# Minibinder design against a VapC45 PIN-like domain protein

The target is a VapC45 PIN-like domain-containing protein from Gemmatimonadota, and the sequence here may be one domain of it.

Target sequence: MEFFADRNVGTQIFNTILRQAGLTIHAHQDYFPQSADDVDWLPEVAKRGWPIIGPDLKIAKKPLEVAAVMNSGAALFCLSGGSMSAIAQAENFLRCLPNIRLVLERTERPFIARVYKPNRDDLSDTKTTRVKVKLTLEQWEARNRFGI

Starting binder: HPPPLTPAEDRQQMRDIREGFRDLKRQFGGGMSPRRILQLIAIMLAHNEPVEDEPARRQNQRDLEAFQAEVEAALAQ

The predicted pose of the binder on its target:
């Protein structure tokens, strides 16, 4: 499986952990200058078909960032828990990978999905959902019909 | 070869290793496999390179090696 890691998540340790688990990770720094605007690099990544791993995105609070993702045609997985270590974020992503695969197989692009952090007491618990699609193409098209 | 880390990137990597060490200690106490812990320690040691923040690097090195020995002893049981 191939993913593109946003510069705000894809540290060397994060990327190394995912790569050692057998994933292909395309790091933002290998393709774009650090200063590249989201509206410029998102369409390029979407054209290559790489789902994106990014920082948490509050859809109700960040309308321009949401529009940049949805207009690009991208599949975005945003990671909740910005205070988690890079190791914890990578391990949680790998735990959620079966659900991430299901979302990729079943959800028409573009979409924004959220990967939830584990509960702190959750080490022995079987999690029913750790990945939820927060914005679908259908919802986005309905929003644009009403002028949003 | 990837380019060398900038000073800001180096400081972020030292923080990532420090925070990762703390998380791994919690995960070890919470039942994460000793074999997985050792894999993650090896990654952290490989990224603990000497640059601007040498006291932080040395502290990371000592803590990771001590923890590695602890986990190896537990695995041997």
């Amino acid at each position: 499986m191939e993913f593109f890691a946003d510069r705000n998540v894809g540290t060397q340790i994060f990327n190394t952990i995912l790569r050692q688990a057998g994933l292909t990770i395309h790091a933002h720094q290998d393709y774009f200058p650090q200063s590249a605007d989201d509206v410029d690099w998102l369409p390029e990544v979407a054209k290559r078909g790489w789902p994106i791993i990014g920082p948490d995105l509050k859809i109700a609070k960040k309308p321009l960032e949401v529009a940049a993702v949805m207009n690009s045609g991208a599949a975005l997985f945003c990671l909740s828990g910005g205070s988690m270590s890079a190791i914890a974020q990578a391990e949680n992503f790998l735990r959620c990978l079966p659900n991430i695969r299901l979302v990729l197989e079943r959800t028409e692009r573009p979409f924004i999905a959220r990967v939830y952090k584990p509960n702190r007491d959750d080490l022995s618990d079987t999690k029913t959902t750790r990945v939820k699609v927060k914005l679908t193409l259908e919802q986005w098209e309905a929003r644009n019909r009403f002028g949003i | 070869h990837p380019p060398p880390l900038t000073p800001a990137e180096d400081r972020q990597q030292m923080r990532d290793i420090r925070e990762g060490f703390r998380d791994l200690k919690r995960q070890f106490g919470g039942g994460m496999s000793p074999r997985r812990i050792l894999q993650l320690i090896a990654i952290m040691l490989a990224h603990n390179e000497p640059v601007e923040d040498e006291p932080a690097r040395r502290q990371n090195q000592r803590d990771l090696e001590a923890f590695q020995a602890e986990v190896e002893a537990a695995l041997a049981q």

All structures and effects on binding described here are computed, and none has been measured.

## Helices 1 and 2 at target I13, I17 and I87

Step 1 is G20L. Assuming the binder acquires it, the complex is predicted to be less stable than with the incumbent, the best design so far, which at this point is the starting binder. Binder G20 sits in helix 1 and only grazes target S85 and I87. With leucine there, the model cannot place the binder with confidence, so there are no new contacts to inspect. A glycine at an interface can look like a gap to fill, but this one may be what lets the helix lie close to the target.

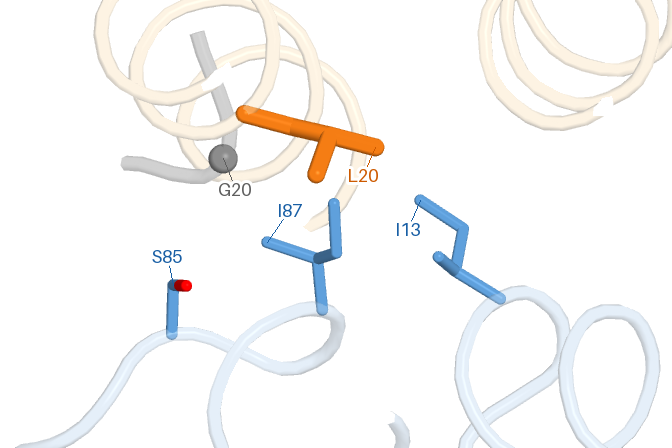
G20L is shown near target I13, S85 and I87, with the old side chain in gray, the new one in orange and target residues in blue. The close-ups each come from a single predicted structure, whose polar contacts are dashed; a bond that most other predictions lack is treated as absent in the text.

Step 2 moves to helix 2 with I43W. Carrying this substitution, the binder is predicted to bind worse than the incumbent. Binder I43 rests against target T16, I17 and Q20, all on one helix, whereas the tryptophan variant has no reliable pose. Both side chains are hydrophobic, so shape is the likelier problem: a broad, rigid indole may not fit where a compact, branched side chain does.

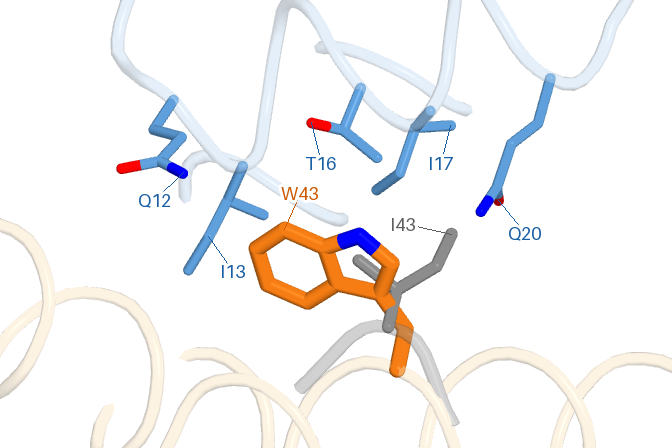
A close-up shows I43W with target Q12, I13, T16, I17 and Q20.

Step 3 tries L40E, one turn earlier in helix 2. For this variant, we'd expect weaker binding than the incumbent's. Binder L40 lies against target I17, I87 and E91, and with glutamate the binding mode becomes uncertain. The substitution would put a carboxylate between two isoleucines, where it would have to shed water, and beside an acidic residue that would repel it.

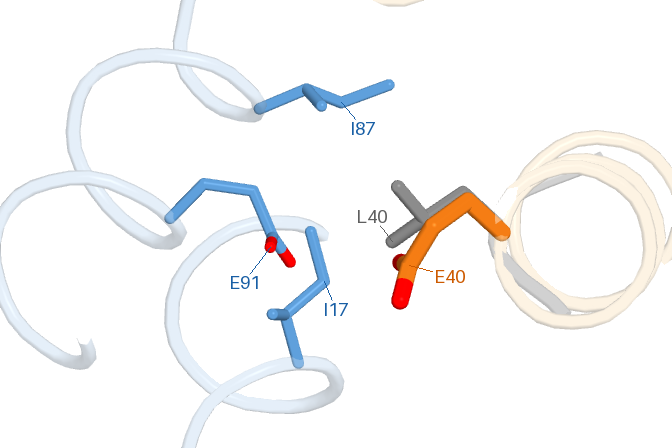
The L40E variant is laid onto the earlier design's pose, with target I17, I87 and E91 drawn.

Step 4 puts aspartate at the same position, L40D. Predicted engagement of the target wanes relative to the incumbent. Again no trustworthy arrangement replaces the leucine's packing on target I17, I87 and E91. Aspartate carries the same charge on a shorter side chain and is also a poor helix former. Both acids remove a sizeable nonpolar group, which plausibly matters alongside the charge they add.

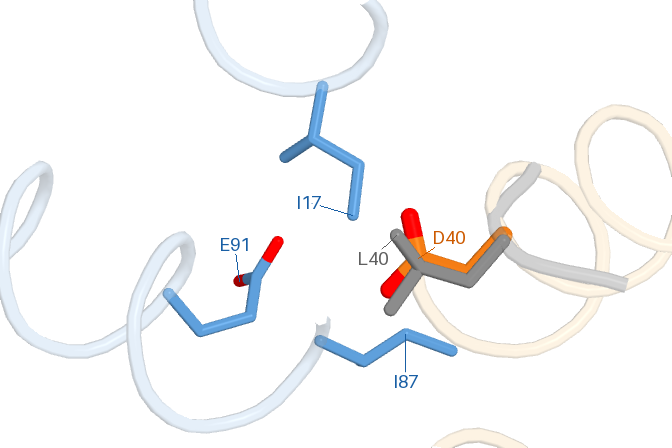
The L40D variant is overlaid on the earlier design's pose, beside target I17, I87 and E91.

Step 5 combines D16A and L24H in helix 1. If the binder takes on both, the modelled complex is less stable than the incumbent's. Binder D16 makes only glancing contact with target T11, I13 and A86, while binder L24 packs against target I87. The double variant cannot be docked with confidence. Alanine removes a polar group and histidine makes a hydrophobic contact more polar, but their effects cannot be separated.

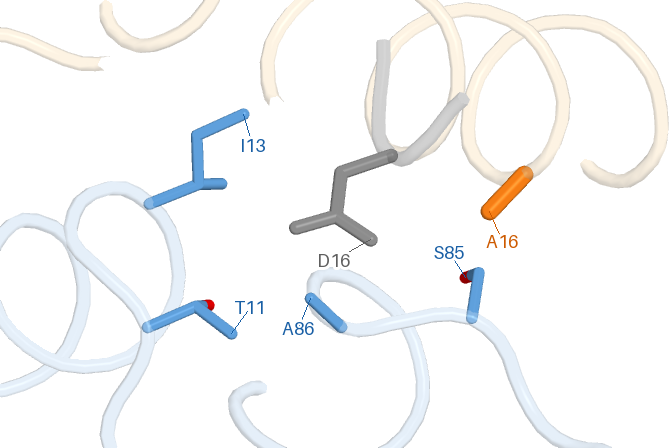
D16A is shown with the variant laid onto the earlier design's pose, near target T11, I13, S85 and A86.

Step 6 is L24R alone. With this substitution, the binder is expected to bind less well than the incumbent. The contact between binder L24 and target I87 gives way to an unresolved pose. Target E91 is in the neighbourhood and could in principle pair with an arginine, but nothing here supports such a pairing. Both variants that replace L24 are consistent with target I87 preferring a nonpolar partner, though only this one isolates the position.

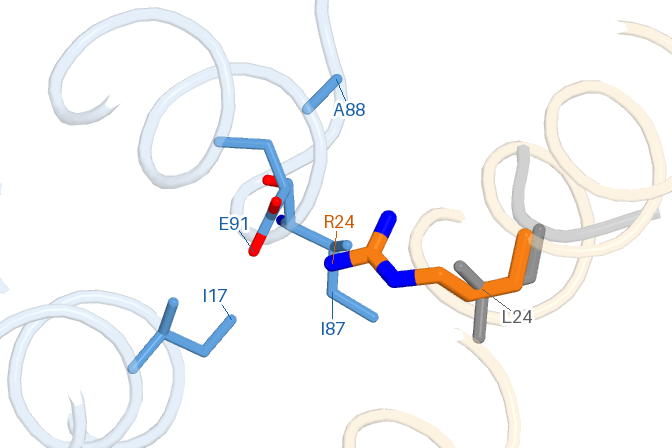
The L24R variant is superimposed on the earlier design's pose, with target I17, I87, A88 and E91.

Step 7 is I17F, in the binder's helix 1. We'd expect this variant's binding to be weaker than the incumbent's. Binder I17 just brushes target I13, and phenylalanine leaves the model unsure where the binder sits. The ring may need more room than is available, either at the interface or within the binder's own fold. As at binder G20, a light contact does not necessarily mean there is space for a larger residue.

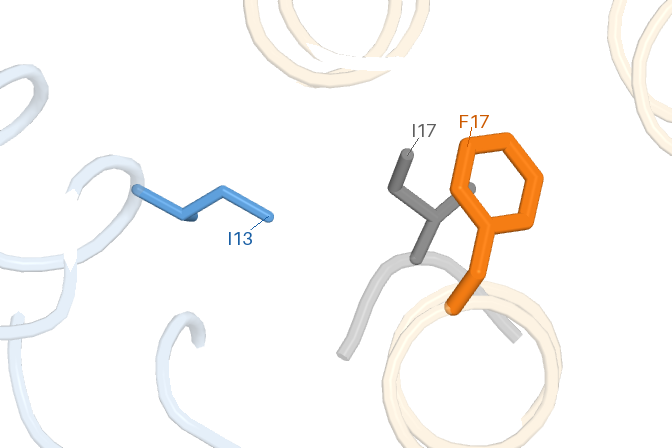
The binder's I17F substitution is shown beside target I13.

## The start of helix 1, helix 3 and the loop before it

Step 8 is E9Q, near the start of helix 1. Engagement of the target by this variant intensifies greatly in the prediction, and it becomes the incumbent. Binder E9 has no steady contact with the target, while Q9 lightly touches target Q29. Further along the helix, binder D16 gains packing on target A86. Glutamine keeps roughly the size of glutamate but exchanges its negative charge for an amide that can both donate and accept hydrogen bonds. That may suit the approach to target Q29 and help seat the helix, although the contact changes are small for so large a gain.

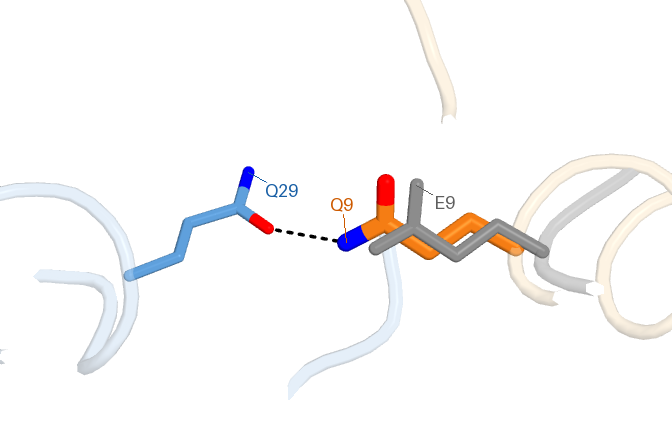
A close-up shows E9Q with target Q29.

Step 9 makes the opposite exchange in helix 3, Q59E. Assuming the binder acquires it, the complex is predicted to be less stable than the incumbent's, so Q59 stays. Neither side chain has a steady contact with the target, and the contacts do not explain the loss. An effect of the added negative charge is possible but unproven.

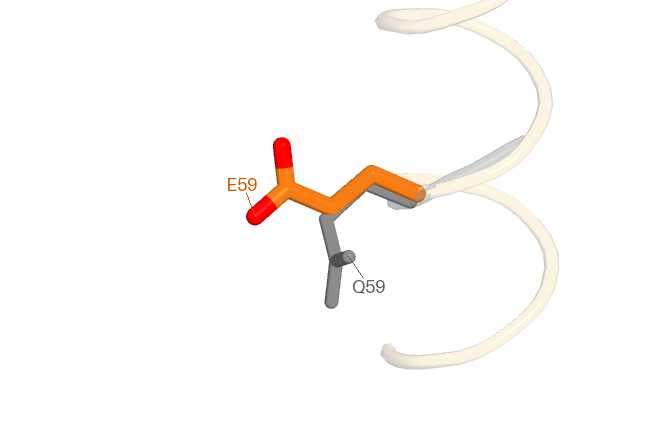
Q59E is shown with no target residue close enough to be drawn.

Step 10 pairs Q13L in helix 1 with Q68R in helix 3. Carrying both, the binder is predicted to bind better than the incumbent, and both are carried forward. Binder Q13 only skims target Q12, whereas L13 packs against target I13. Binder I17 meanwhile loses its packing on that same isoleucine. Binder position 68 stays clear of the target before and after. A leucine meeting an isoleucine is an appealing explanation, but no variant separates it from the added positive charge, so the gain belongs to the pair.

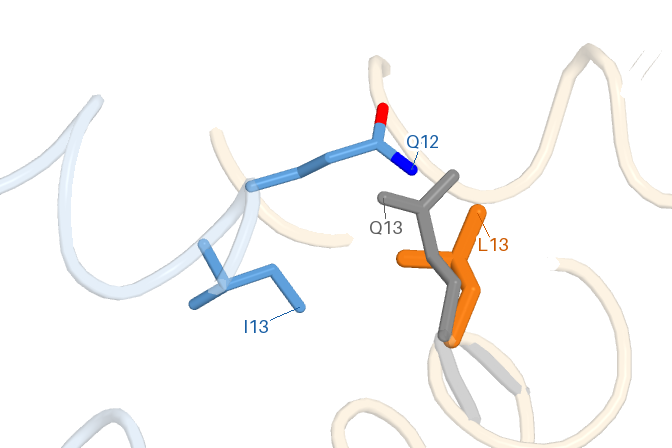
The binder's Q13L substitution is shown with target Q12 and I13.

Step 11 is F67L, also in helix 3. For this variant, we'd expect binding on par with the incumbent's, and F67 is retained. Neither residue makes a lasting contact with the target. Exchanging one hydrophobic side chain for another appears to be tolerated here, away from the interface.

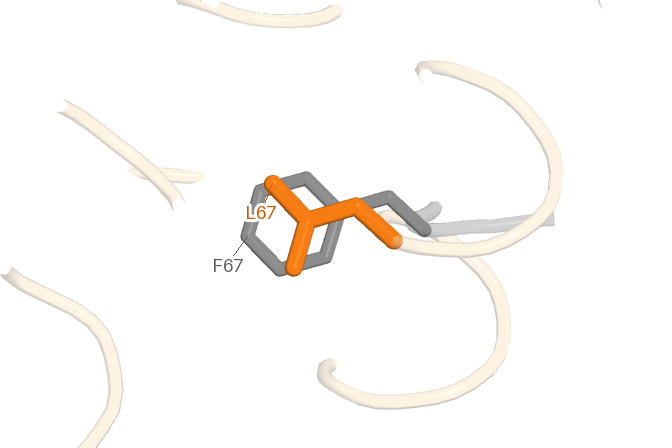
F67L is shown with no target residue near enough to appear.

Step 12 is E54A, in the loop between helices 2 and 3. Predicted engagement of the target strengthens, and this variant becomes the incumbent. Binder position 54 has no steady target contact as either residue, yet the interface changes elsewhere. Binder D16 now packs on target I13, and binder Q27 packs on target D122 and hydrogen bonds to the backbone of target L123. The effect is presumably indirect, through loop conformation or overall charge. With E9Q and Q59E, it suggests that the model favors a less acidic binder.

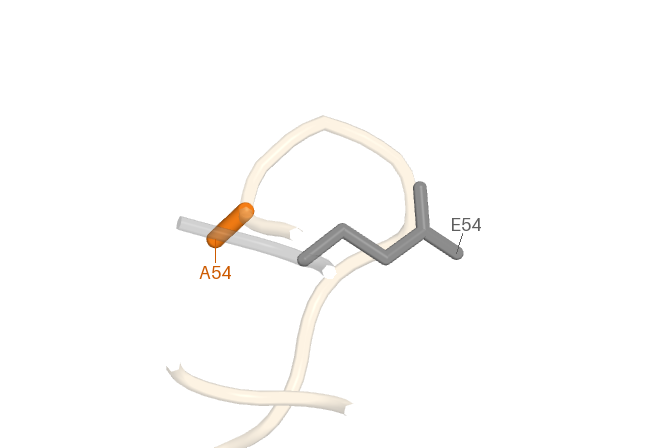
E54A is shown with no target residue within drawing range.

## The target's D121–S124 loop and the face of helix 2

Step 13 combines R26Y in helix 1 with I43Q in helix 2. If the binder acquires both, the modelled complex is far less stable than the incumbent's. Binder R26 forms a salt bridge with target D121, while Y26 has no steady contact. Binder Q43 still reaches target Q20 but gives up the isoleucine's packing on target T16 and I17.

The changes spread beyond the substituted positions. Binder Q27 loses its packing on target D122 and its hydrogen bond to the target L123 backbone, and binder M32 comes away from target L123. New packing of binder D16 on target T11 and binder L40 on target E91 evidently does not compensate. A charge pair and a hydrophobic contact disappear together, so neither substitution can be blamed alone.

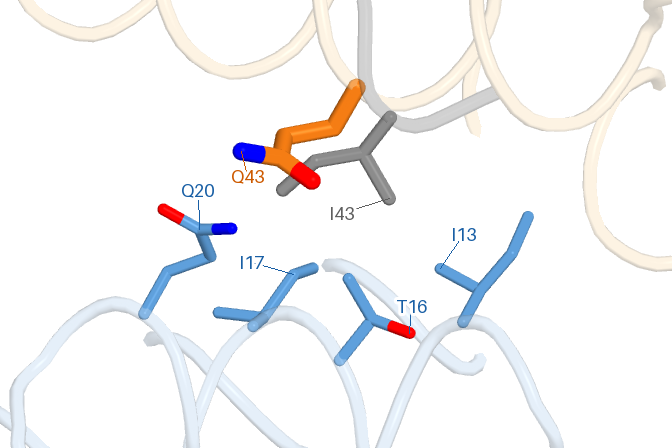
A close-up shows I43Q with target I13, T16, I17 and Q20.

Step 14 is G31K, in the loop after helix 1. Carrying it, the binder is predicted to bind about as well as the incumbent, and G31 stays. The glycine lightly touches target S124, while the lysine packs on target L123, presumably through its aliphatic stem. Binder D23 also gains packing on target S85. However, binder Q27 loses its packing on target D122 and L123 and its backbone hydrogen bond. The variant seems to trade one way of holding this loop for another.

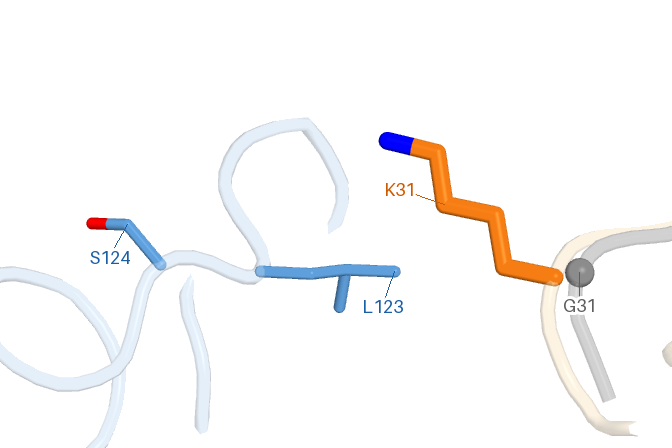
G31K is shown beside target L123 and S124.

Step 15 is L40A, in helix 2. For this variant, we'd expect much weaker binding than the incumbent's. Binder L40 packs on target I17 and I87, but alanine only just reaches the latter. Binder D16 shifts its packing from target I13 to T11, and binder D23 gains packing on target S85. Alanine is uncharged and favors helices, so this loss points to the missing nonpolar bulk. That reading also fits L40E and L40D: none of these replacements offers a hydrophobic side chain large enough to span the two isoleucines.

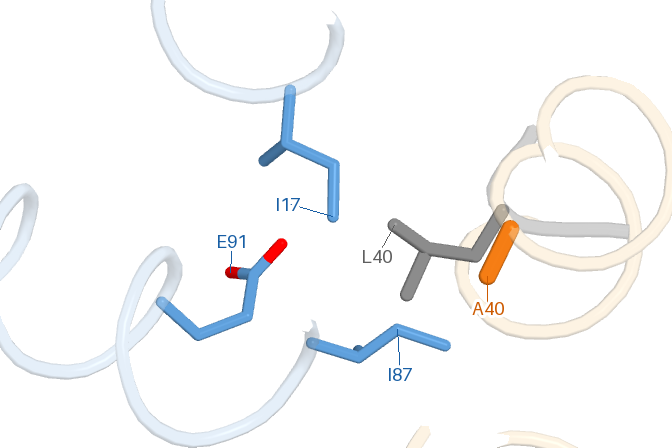
L40A is shown with target I17, I87 and E91.

Step 16 combines R26Y and Q27D, neighbours in helix 1. Engagement of the target by this variant is predicted to wane, and the incumbent stands. Neither new residue holds a steady contact. The salt bridge to target D121 goes, as do binder Q27's packing on target D122 and L123 and its backbone hydrogen bond. Binder M32 again leaves target L123. Removing a positive charge and adding a negative one plausibly disfavors a loop bearing two aspartates. R26Y is never tested alone, so its share remains unknown.

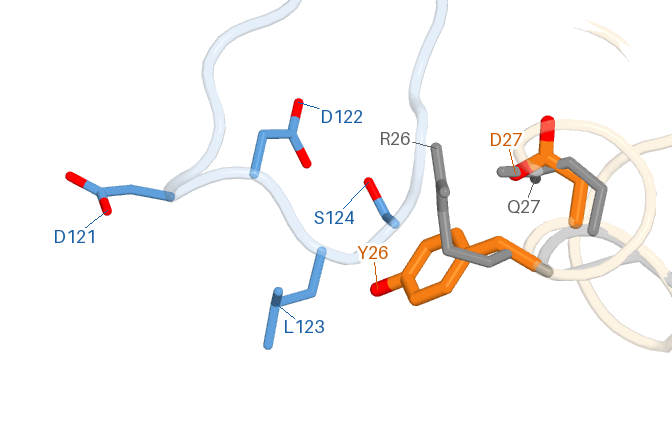
Q27D and R26Y are shown with target D121, D122, L123 and S124.

## The assembled interface

The best design overall is the incumbent from step 12, which carries E9Q, Q13L, E54A and Q68R. Its modelled interface is confident, and its predicted binding is far better than the starting binder's.

Final binder: HPPPLTPAQDRQLMRDIREGFRDLKRQFGGGMSPRRILQLIAIMLAHNEPVEDAPARRQNQRDLEAFRAEVEAALAQ

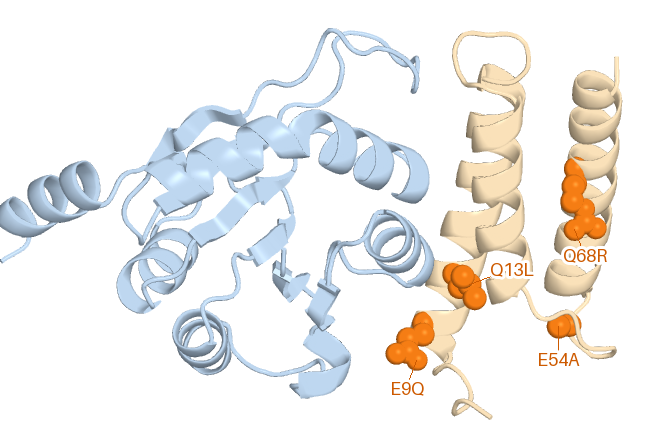
The whole final complex is shown with the target in pale blue, the binder in pale orange and the side chains that differ from the start as orange spheres.

## What the target wants

The predictions favor medium-sized aliphatic side chains over target I13, I17 and I87. Binder L40 is the best-supported requirement, bridging target I17 and I87. Binder L24 and M44 also cover target I87, binder I43 rests on target T16, I17 and Q20, and binder L13 meets target I13.

Polar contacts surround this patch in the final model. Binder Q9, D16, D23 and H47 hydrogen bond to target Q29, T11, S85 and T16, respectively. Binder R36 pairs with target E91 and binder R26 with target D121, while binder Q27 and M32 hold the loop around target L123. This suggests keeping basic residues opposite the target's acids and a neutral amide at binder position 9, although most of these contacts are not tested individually.

The predictions disfavor charge or truncation at binder position 40, arginine at 24, and added bulk at 17, 20 and 43. They also lean against extra acidic residues, even at binder positions that do not touch the target.